User: The target is an archaeal ribosomal L7Ae/L30e/S12e/Gadd45 family protein.

Target sequence: MIENLQKALKENKLVFGTKESLKSIKTGKAKEVFLAKNIDEEVKEEVEKYAKIEGIKVNILEKDNVELGALCKKPFSISVLCY

Starting nanobody, numbered sequentially: QVQLVESGGGLVQPGGSLRLSCAASRSLSGVKYVGWYRQAPGKERESVASHFDGEGPDYADSVKGRFTISRDNAKNTVYLQMNSLKPEDTAVYYCTTLDRETSKLSWGQGTQVTVSS

Predicted starting complex, target first:
Amino acid sequence: MIENLQKALKENKLVFGTKESLKSIKTGKAKEVFLAKNIDEEVKEEVEKYAKIEGIKVNILEKDNVELGALCKKPFSISVLCY
Amino acid sequence: QVQLVESGGGLVQPGGSLRLSCAASRSLSGVKYVGWYRQAPGKERESVASHFDGEGPDYADSVKGRFTISRDNAKNTVYLQMNSLKPEDTAVYYCTTLDRETSKLSWGQGTQVTVSS
């Protein structure tokens, strides 16, 4: 699970952020979605809704948005990302 | 909130070495994340080295094999050993840690590293 995220990061395949991730999900381009542990409930519900429609796997991580941003080597927090 | 102060920057010739230090005002024991970022003029701040507790260190591809992150819990200090320095390593280097009180990254003021002939 986290292995796929780290692989996608290394391969420069990740889409970062809620807006860009939802766009990828809704167009059927996303293969797998990752959510920060502390994701906002409204955002989580929207992501899960469209991911279910598109048959895309959703993973809720043990890292919060700040930790997830740091894991992705970004100086900003990240609540939603996909590849 | 934790205060971070970087030092050890300066002017160095290509191929040279520098050791950056980051002194923390609070204990780093149990801190989940420490890291080093850099920012060159006109560029975005980028990750250089990171260390999550319980995991091995990770590095940007451009510095792998040349830079080493470490820390000394007794001295409450994070280090970045920079070897085989290149002109493209010229930047302001920032130390960061996940601040347990704020649940945000805390940043130092930065230290300038200049690699020039």
């Amino acid at each position: 699970m986290i292995e796929n995220l780290q692989k996608a990061l290394k391969e420069n395949k990740l889409v970062f952020g809620t807006k860009e991730s939802l766009k990828s999900i809704k167009t059927g381009k996303a293969k797998e979605v990752f959510l920060a542990k502390n994701i906002d409930e409204e955002v989580k519900e929207e992501v899960e809704k469209y991911a279910k429609i598109e048959g895309i796997k959703v993973n809720i991580l043990e890292k919060d948005n700040v930790e997830l941003g740091a894991l992705c080597k970004k100086p900003f927090s990240i609540s939603v990302l996909c590849y | 909130q934790v205060q971070l102060v970087e030092s050890g920057g300066g002017l160095v010739q290509p191929g040279g070495s520098l050791r950056l230090s980051c002194a923390a005002s609070r204990s780093l024991s149990g801190v989940k994340y420490v890291g080093w970022y850099r920012q060159a003029p006109g560029k975005e701040r980028e990750s250089v080295a990171s260390h999550f507790d319980g995991e091995g260190p990770d590095y940007a591809d451009s510095v792998k094999g040349r830079f080493t992150i470490s820390r000394d819990n007794a001295k409450n200090t994070v280090y970045l050993q920079m070897n085989s320095l290149k002109p493209e390593d010229t930047a302001v280097y920032y130390c960061t840690t996940l601040d347990r009180e704020t649940s945000k990254l805390s940043w130092g003021q930065g230290t300038q590293v200049t690699v020039s002939s």

Expert: The structures and all effects on binding are computed, resting on how a predictive model rates each interface rather than on measurement.

User: What does L98M/S103N do in CDR3?

Expert: Predicted binding is greatly improved, and this mutant becomes the template. M98 lies against target V66 and E67, as leucine did. Serine at 103 only grazed V66, whereas the longer asparagine hydrogen-bonds to target D64 and E67. Its amide suits those acidic side chains and may explain the gain, though the mutations are not separated. In the binder's framework, R45 also gains contact with target P75, while Y59 in CDR2 loses a backbone hydrogen bond to target K73.

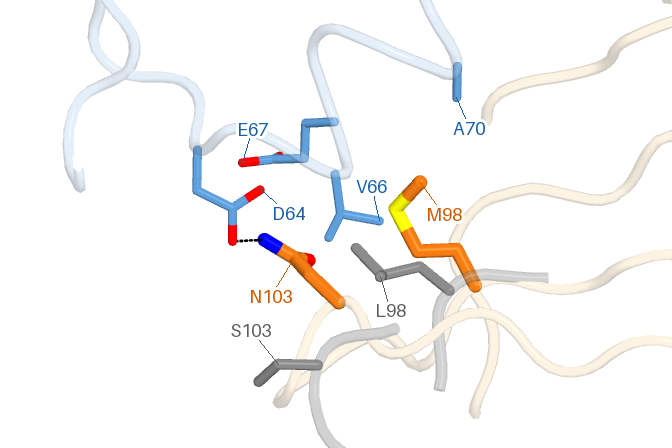
L98M/S103N near target D64, V66, E67 and A70, with old side chains gray, new ones orange and target residues blue. Only one of the repeated predictions is pictured each time, with dashes for its possible hydrogen bonds; some don't hold up in repeat predictions, and the text doesn't count them.

User: What about N103R/L105F, also in CDR3?

Expert: The calculation favors it, so it is the new template. The pose shifts, and R103 trades asparagine's contacts for a salt bridge to target D40 and hydrogen bonds to N38 and N65. Leucine at 105 reached only target V66, but phenylalanine spreads across V66, A70, P75, F76 and S77. A broad ring plausibly covers this largely nonpolar patch better, although either mutation could contribute.

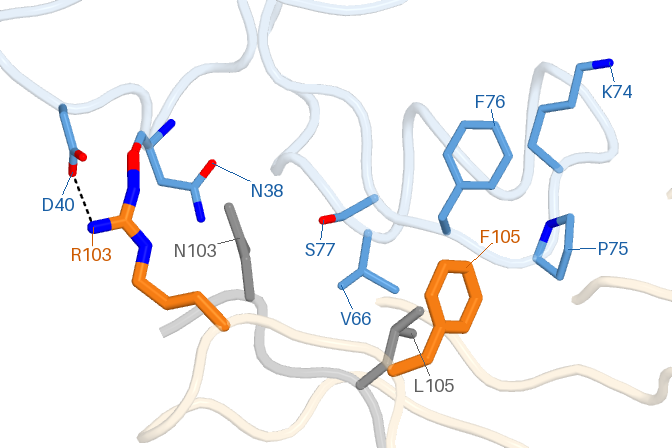
N103R/L105F near target N38, D40, V66, P75 and F76, with the old binder overlaid on the new pose.

User: How does F52H/D58S fare in CDR2?

Expert: It brings a large predicted loss, and the template stays. F52 rested on target E67, A70 and L71, and D58 formed a salt bridge with target K73. The mutant cannot be placed reliably, so its contacts are unknown. A more polar ring and the missing negative charge could both be costly.

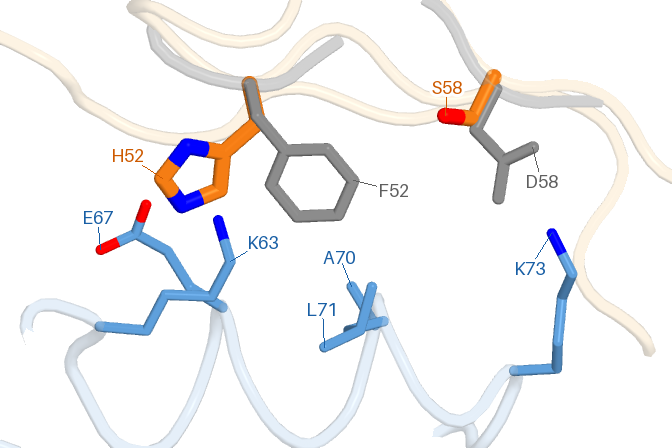
F52H/D58S on the template's pose, near target E67, A70, L71 and K73.

User: And F52E/R103K?

Expert: This pair is strongly disfavored by the calculation, with no dependable pose. Glutamate would put a negative charge beside target E67 and remove the ring covering A70 and L71. Lysine keeps the charge at 103 but may not reproduce arginine's hydrogen bonding. The template is kept.

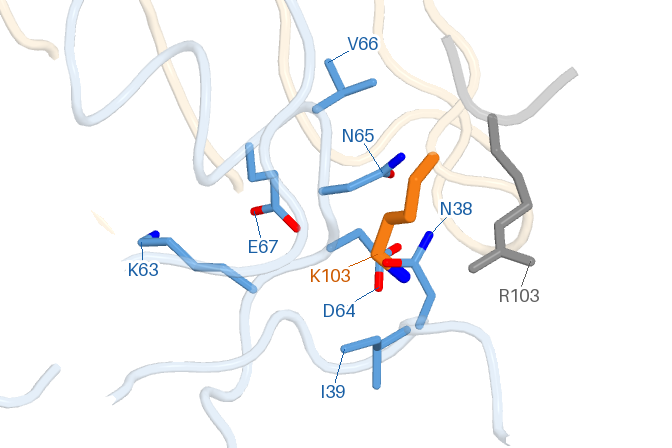
R103K on the template's pose, near target N38, D64 and N65.

User: What happens with Y33K in CDR1 plus Y59F in CDR2?

Expert: Predicted binding is sharply reduced, no convincing complex emerges, and neither mutation is kept. Y33 lay on target V66 and A70, while Y59 only brushed target K73. Replacing a ring with a charged, flexible chain over nonpolar residues seems the likelier cause.

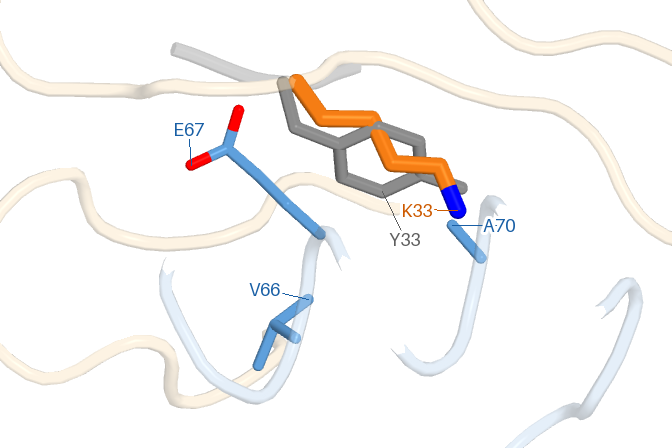
Y33K on the template's pose, near target V66, E67 and A70.

User: What does Y59H/F105A give?

Expert: The result is a large predicted loss, so the template stands. The pose becomes uncertain. Alanine's methyl group could not span the target surface from V66 to F76 that F105 covered, which probably matters more than changing the peripheral Y59.

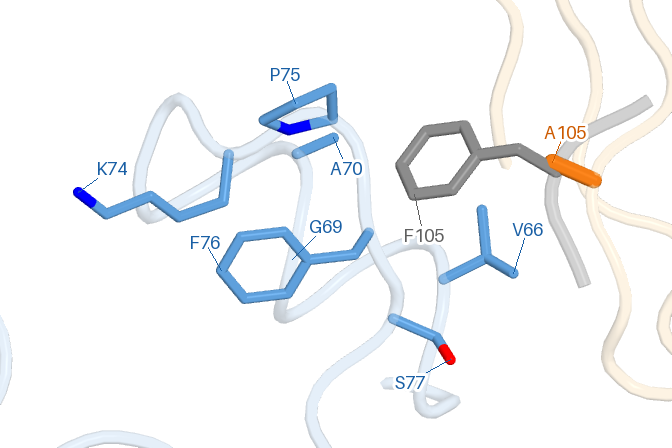
F105A on the template's pose, near target V66, A70, P75 and F76.

User: How about Y33G/Y59R?

Expert: The calculation strongly disfavors it and finds no trustworthy pose, so it is dropped. Glycine leaves no side chain to cover target V66 and A70, and arginine could bring a like charge near target K73. This pair cannot distinguish those effects.

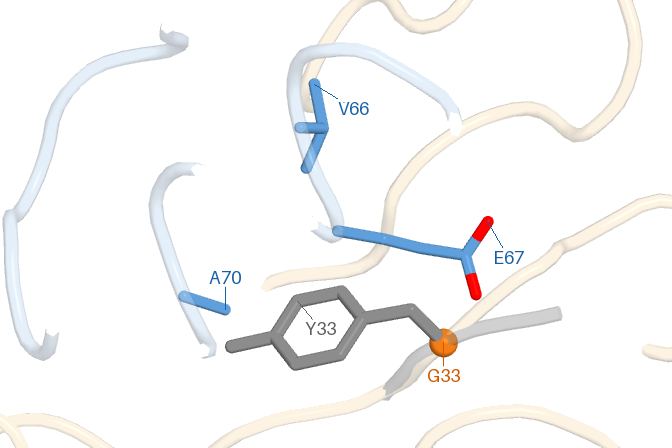
Y33G on the template's pose, near target V66, E67 and A70.

User: What is the effect of Y33F/M98L?

Expert: Predicted binding is reduced, and the template is unchanged. F33 still touches target V66 and A70, and L98 touches D64 and V66 just as methionine did, so the contacts do not explain the loss. Tyrosine's hydroxyl or methionine's flexibility may matter.

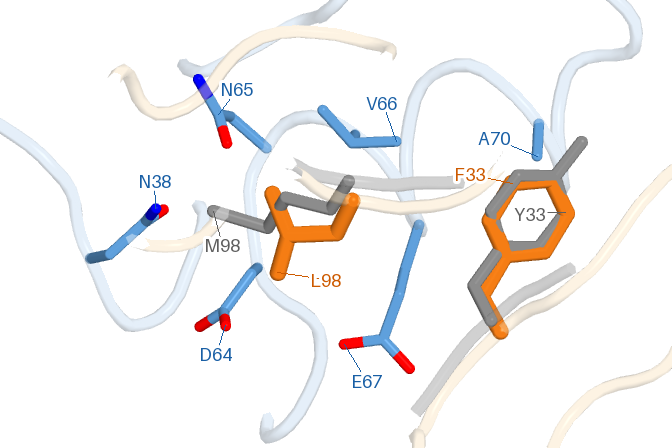
Y33F/M98L near target D64, V66, E67 and A70.

User: What about S50P in CDR2?

Expert: It gives a predicted gain and is carried into the template. Both serine and proline make only glancing contact with target A70. Elsewhere, binder Y33 gains contact with target E67, and binder R103 loses its salt bridge to D40. Direct contacts offer little explanation, but proline restricts the backbone and may steady the neighboring loop.

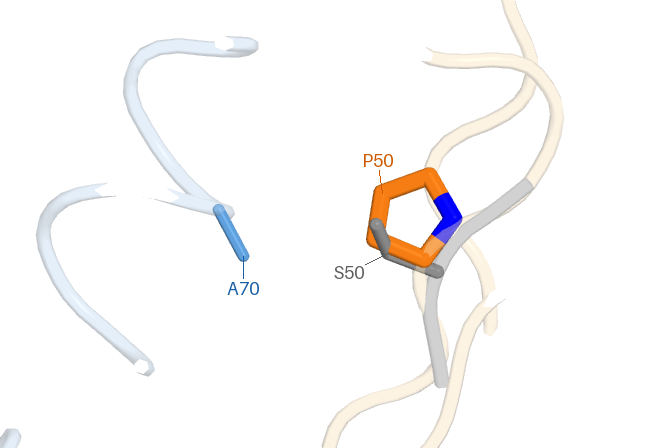
S50P beside target A70.

User: How does R103T compare?

Expert: Predicted binding is essentially unchanged, and the template keeps arginine. Threonine loses the hydrogen bond to the backbone of target N38, and binder Y33 slips off E67. The bond from the backbone of 103 to target N65 survives, as it needs no particular side chain. This tolerance suggests that F52E was the main problem in F52E/R103K.

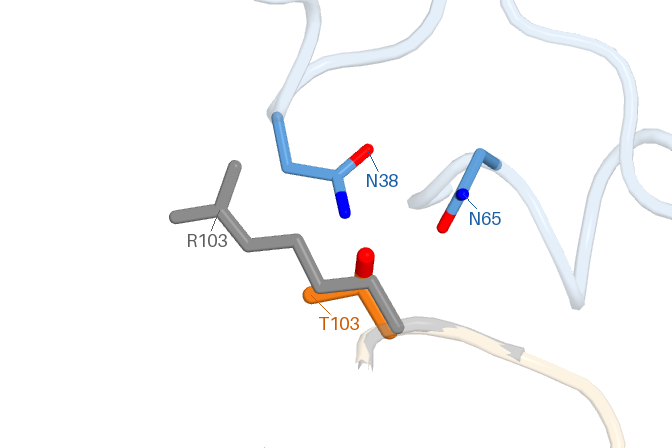
R103T near target N38 and N65.

User: And Y33Q with E55L in CDR2?

Expert: A large predicted loss follows, leaving the template in place. Y33 covered target V66, E67 and A70, and E55 formed a salt bridge with target K63. Glutamine lacks the flat ring and leucine cannot pair with lysine, so either might explain why the mutant has no reliable pose.

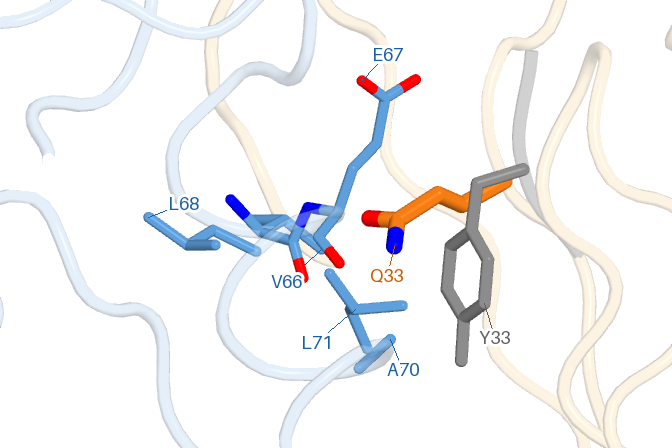
Y33Q on the template's pose, near target V66, E67 and A70.

User: What does Y33G do alone?

Expert: Predicted binding is greatly reduced, and the mutation is discarded. Removing the side chain that lies across target V66, E67 and A70 is enough to leave the pose unresolved, even with Y59 intact. Lost packing is the likely reason, perhaps along with a looser CDR1 backbone.

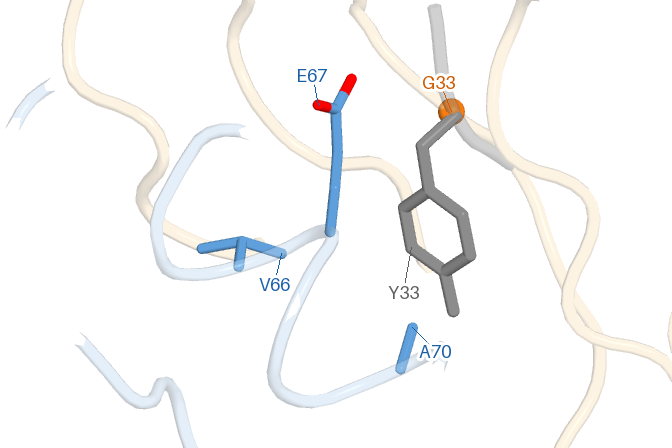
Y33G on the template's pose, near target V66, E67 and A70.

User: How does M98L/F105L turn out?

Expert: Restoring these starting leucines is strongly disfavored by the calculation, so the template holds. L105 retains V66 but gives up target A70, P75, F76 and S77, while L98 exchanges D64 for E67. The pose shifts, binder Y33 leaves V66 and E67, and binder K64 approaches the like-charged target K10. The reduced coverage at 105 suggests that a smaller hydrophobic side chain is insufficient, though M98L may share the blame.

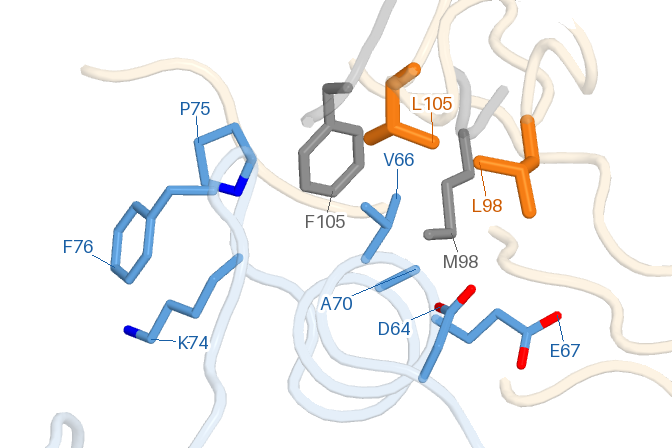
M98L/F105L near target D64, V66, E67, A70, P75 and F76.

User: What about F52Y/M98V?

Expert: It produces a large predicted loss and is not adopted. In a shifted pose, Y52 keeps target A70 and L71 but exchanges K63 and E67 for K73. The shorter V98 keeps V66 and loses D64. Binder Y33 also moves from V66 and E67 toward K73. Either the added hydroxyl or the shortened side chain could drive this slide.

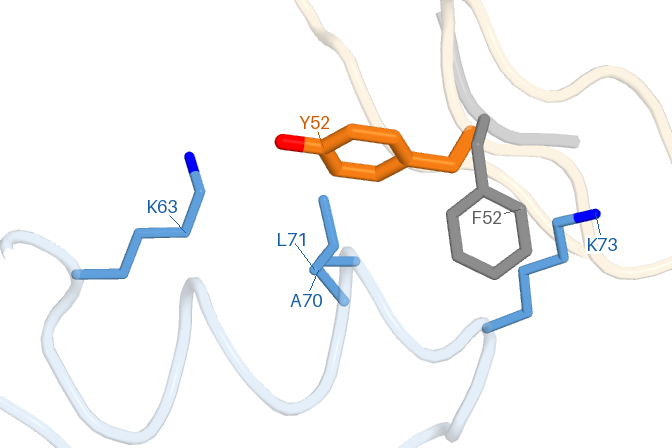
F52Y near target K63, A70, L71 and K73, with the old binder overlaid on the new pose.

User: What happens with K32A in CDR1?

Expert: Predicted binding falls steeply, so lysine stays. K32 sat close to the like-charged target K37, but it also lay against the acidic E67. With alanine, no credible pose is found. The long, positive side chain apparently contributes more beside E67 than any repulsion costs.

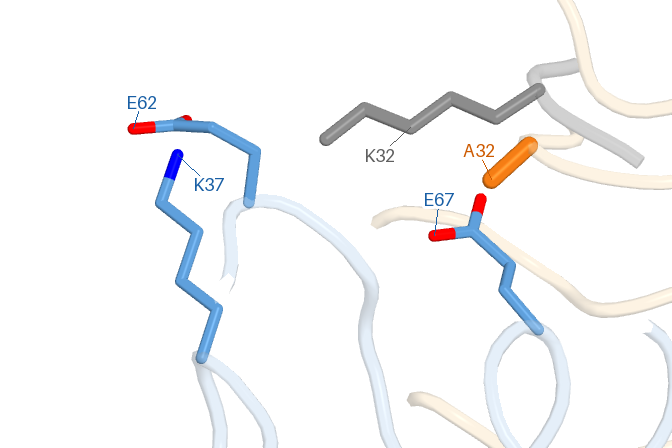
K32A on the template's pose, near target K37, E62 and E67.

User: And Y33L?

Expert: The calculation strongly disfavors it, and tyrosine is retained. Leucine is hydrophobic, yet the mutant has no well-defined pose. A shorter, branched side chain probably cannot replace the flat ring across target V66, E67 and A70.

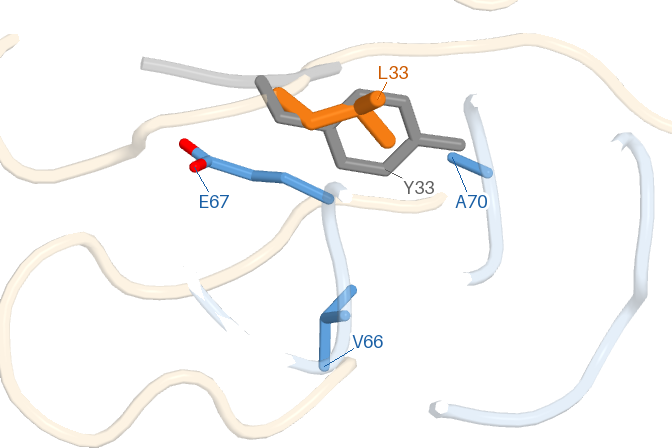
Y33L on the template's pose, near target V66, E67 and A70.

User: How does F52W fare?

Expert: Predicted binding is much reduced, and the template keeps phenylalanine. F52 fitted against target K63, E67, A70 and L71, whereas the tryptophan mutant cannot be positioned with confidence. Aromatic character alone seems insufficient, and the larger ring system may not fit.

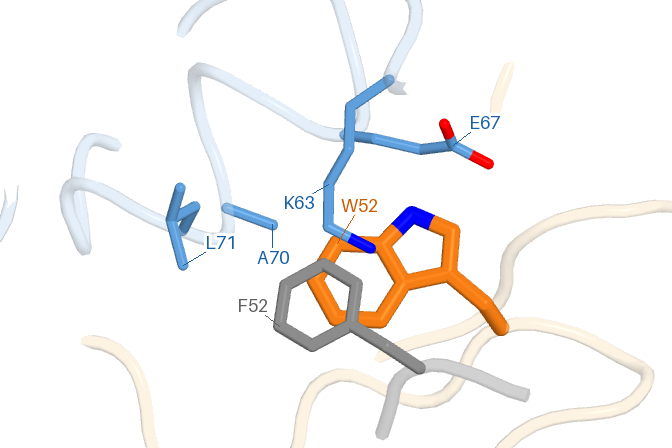
F52W near target K63, E67, A70 and L71.

User: What does F105Y do?

Expert: It causes a large predicted loss and is not kept. Only a hydroxyl is added, but the pose is no longer reliable. F105 nestled among target V66, A70, P75, F76 and S77, where that polar group may be crowded or buried without a hydrogen-bond partner.

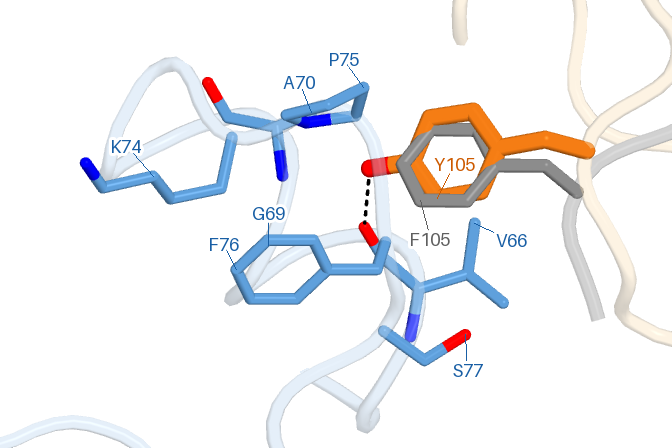
F105Y near target V66, G69, A70, P75 and F76.

User: Which design is best overall, and what does this target want?

Expert: The best carries S50P/L98M/S103R/L105F, with a confidently modelled interface and predicted binding far better than the start.

Final sequence: QVQLVESGGGLVQPGGSLRLSCAASRSLSGVKYVGWYRQAPGKERESVAPHFDGEGPDYADSVKGRFTISRDNAKNTVYLQMNSLKPEDTAVYYCTTMDRETRKFSWGQGTQVTVSS

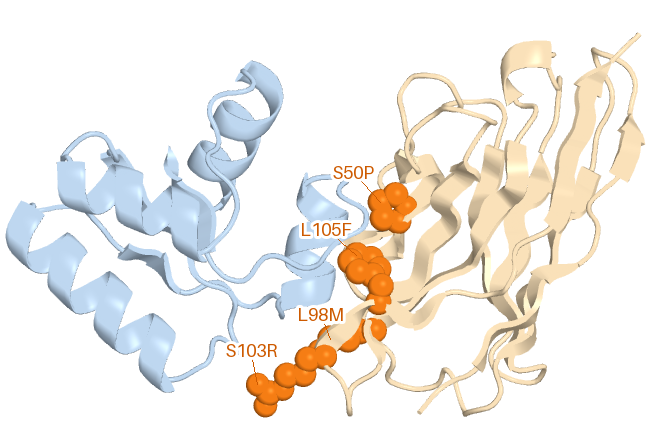
The final complex, with the target pale blue, the binder pale orange and side chains that differ from the start as orange spheres.

The predictions favor closely fitted aromatic rings on the target's V66 to L71 helix and the following loop: binder Y33 over V66, E67 and A70, F52 over A70 and L71, and F105 between V66 and F76. They also favor a long, positive side chain at 32 beside target E67, and proline at 50. Methionine at 98 appears preferable, though it is never changed alone, while 103 accepts arginine or threonine.

Around this core, binder E55, D58 and R100 pair with target K63, K73 and D64, and framework Y37, R45 and W107 surround target P75, although their individual contributions are not isolated. The calculations argue against shrinking the side chains at 32 or 33, enlarging F52 or adding a hydroxyl to F105. Paired mutations further suggest avoiding smaller residues at 105 and polar or charged replacements for the rings at 33 and 52.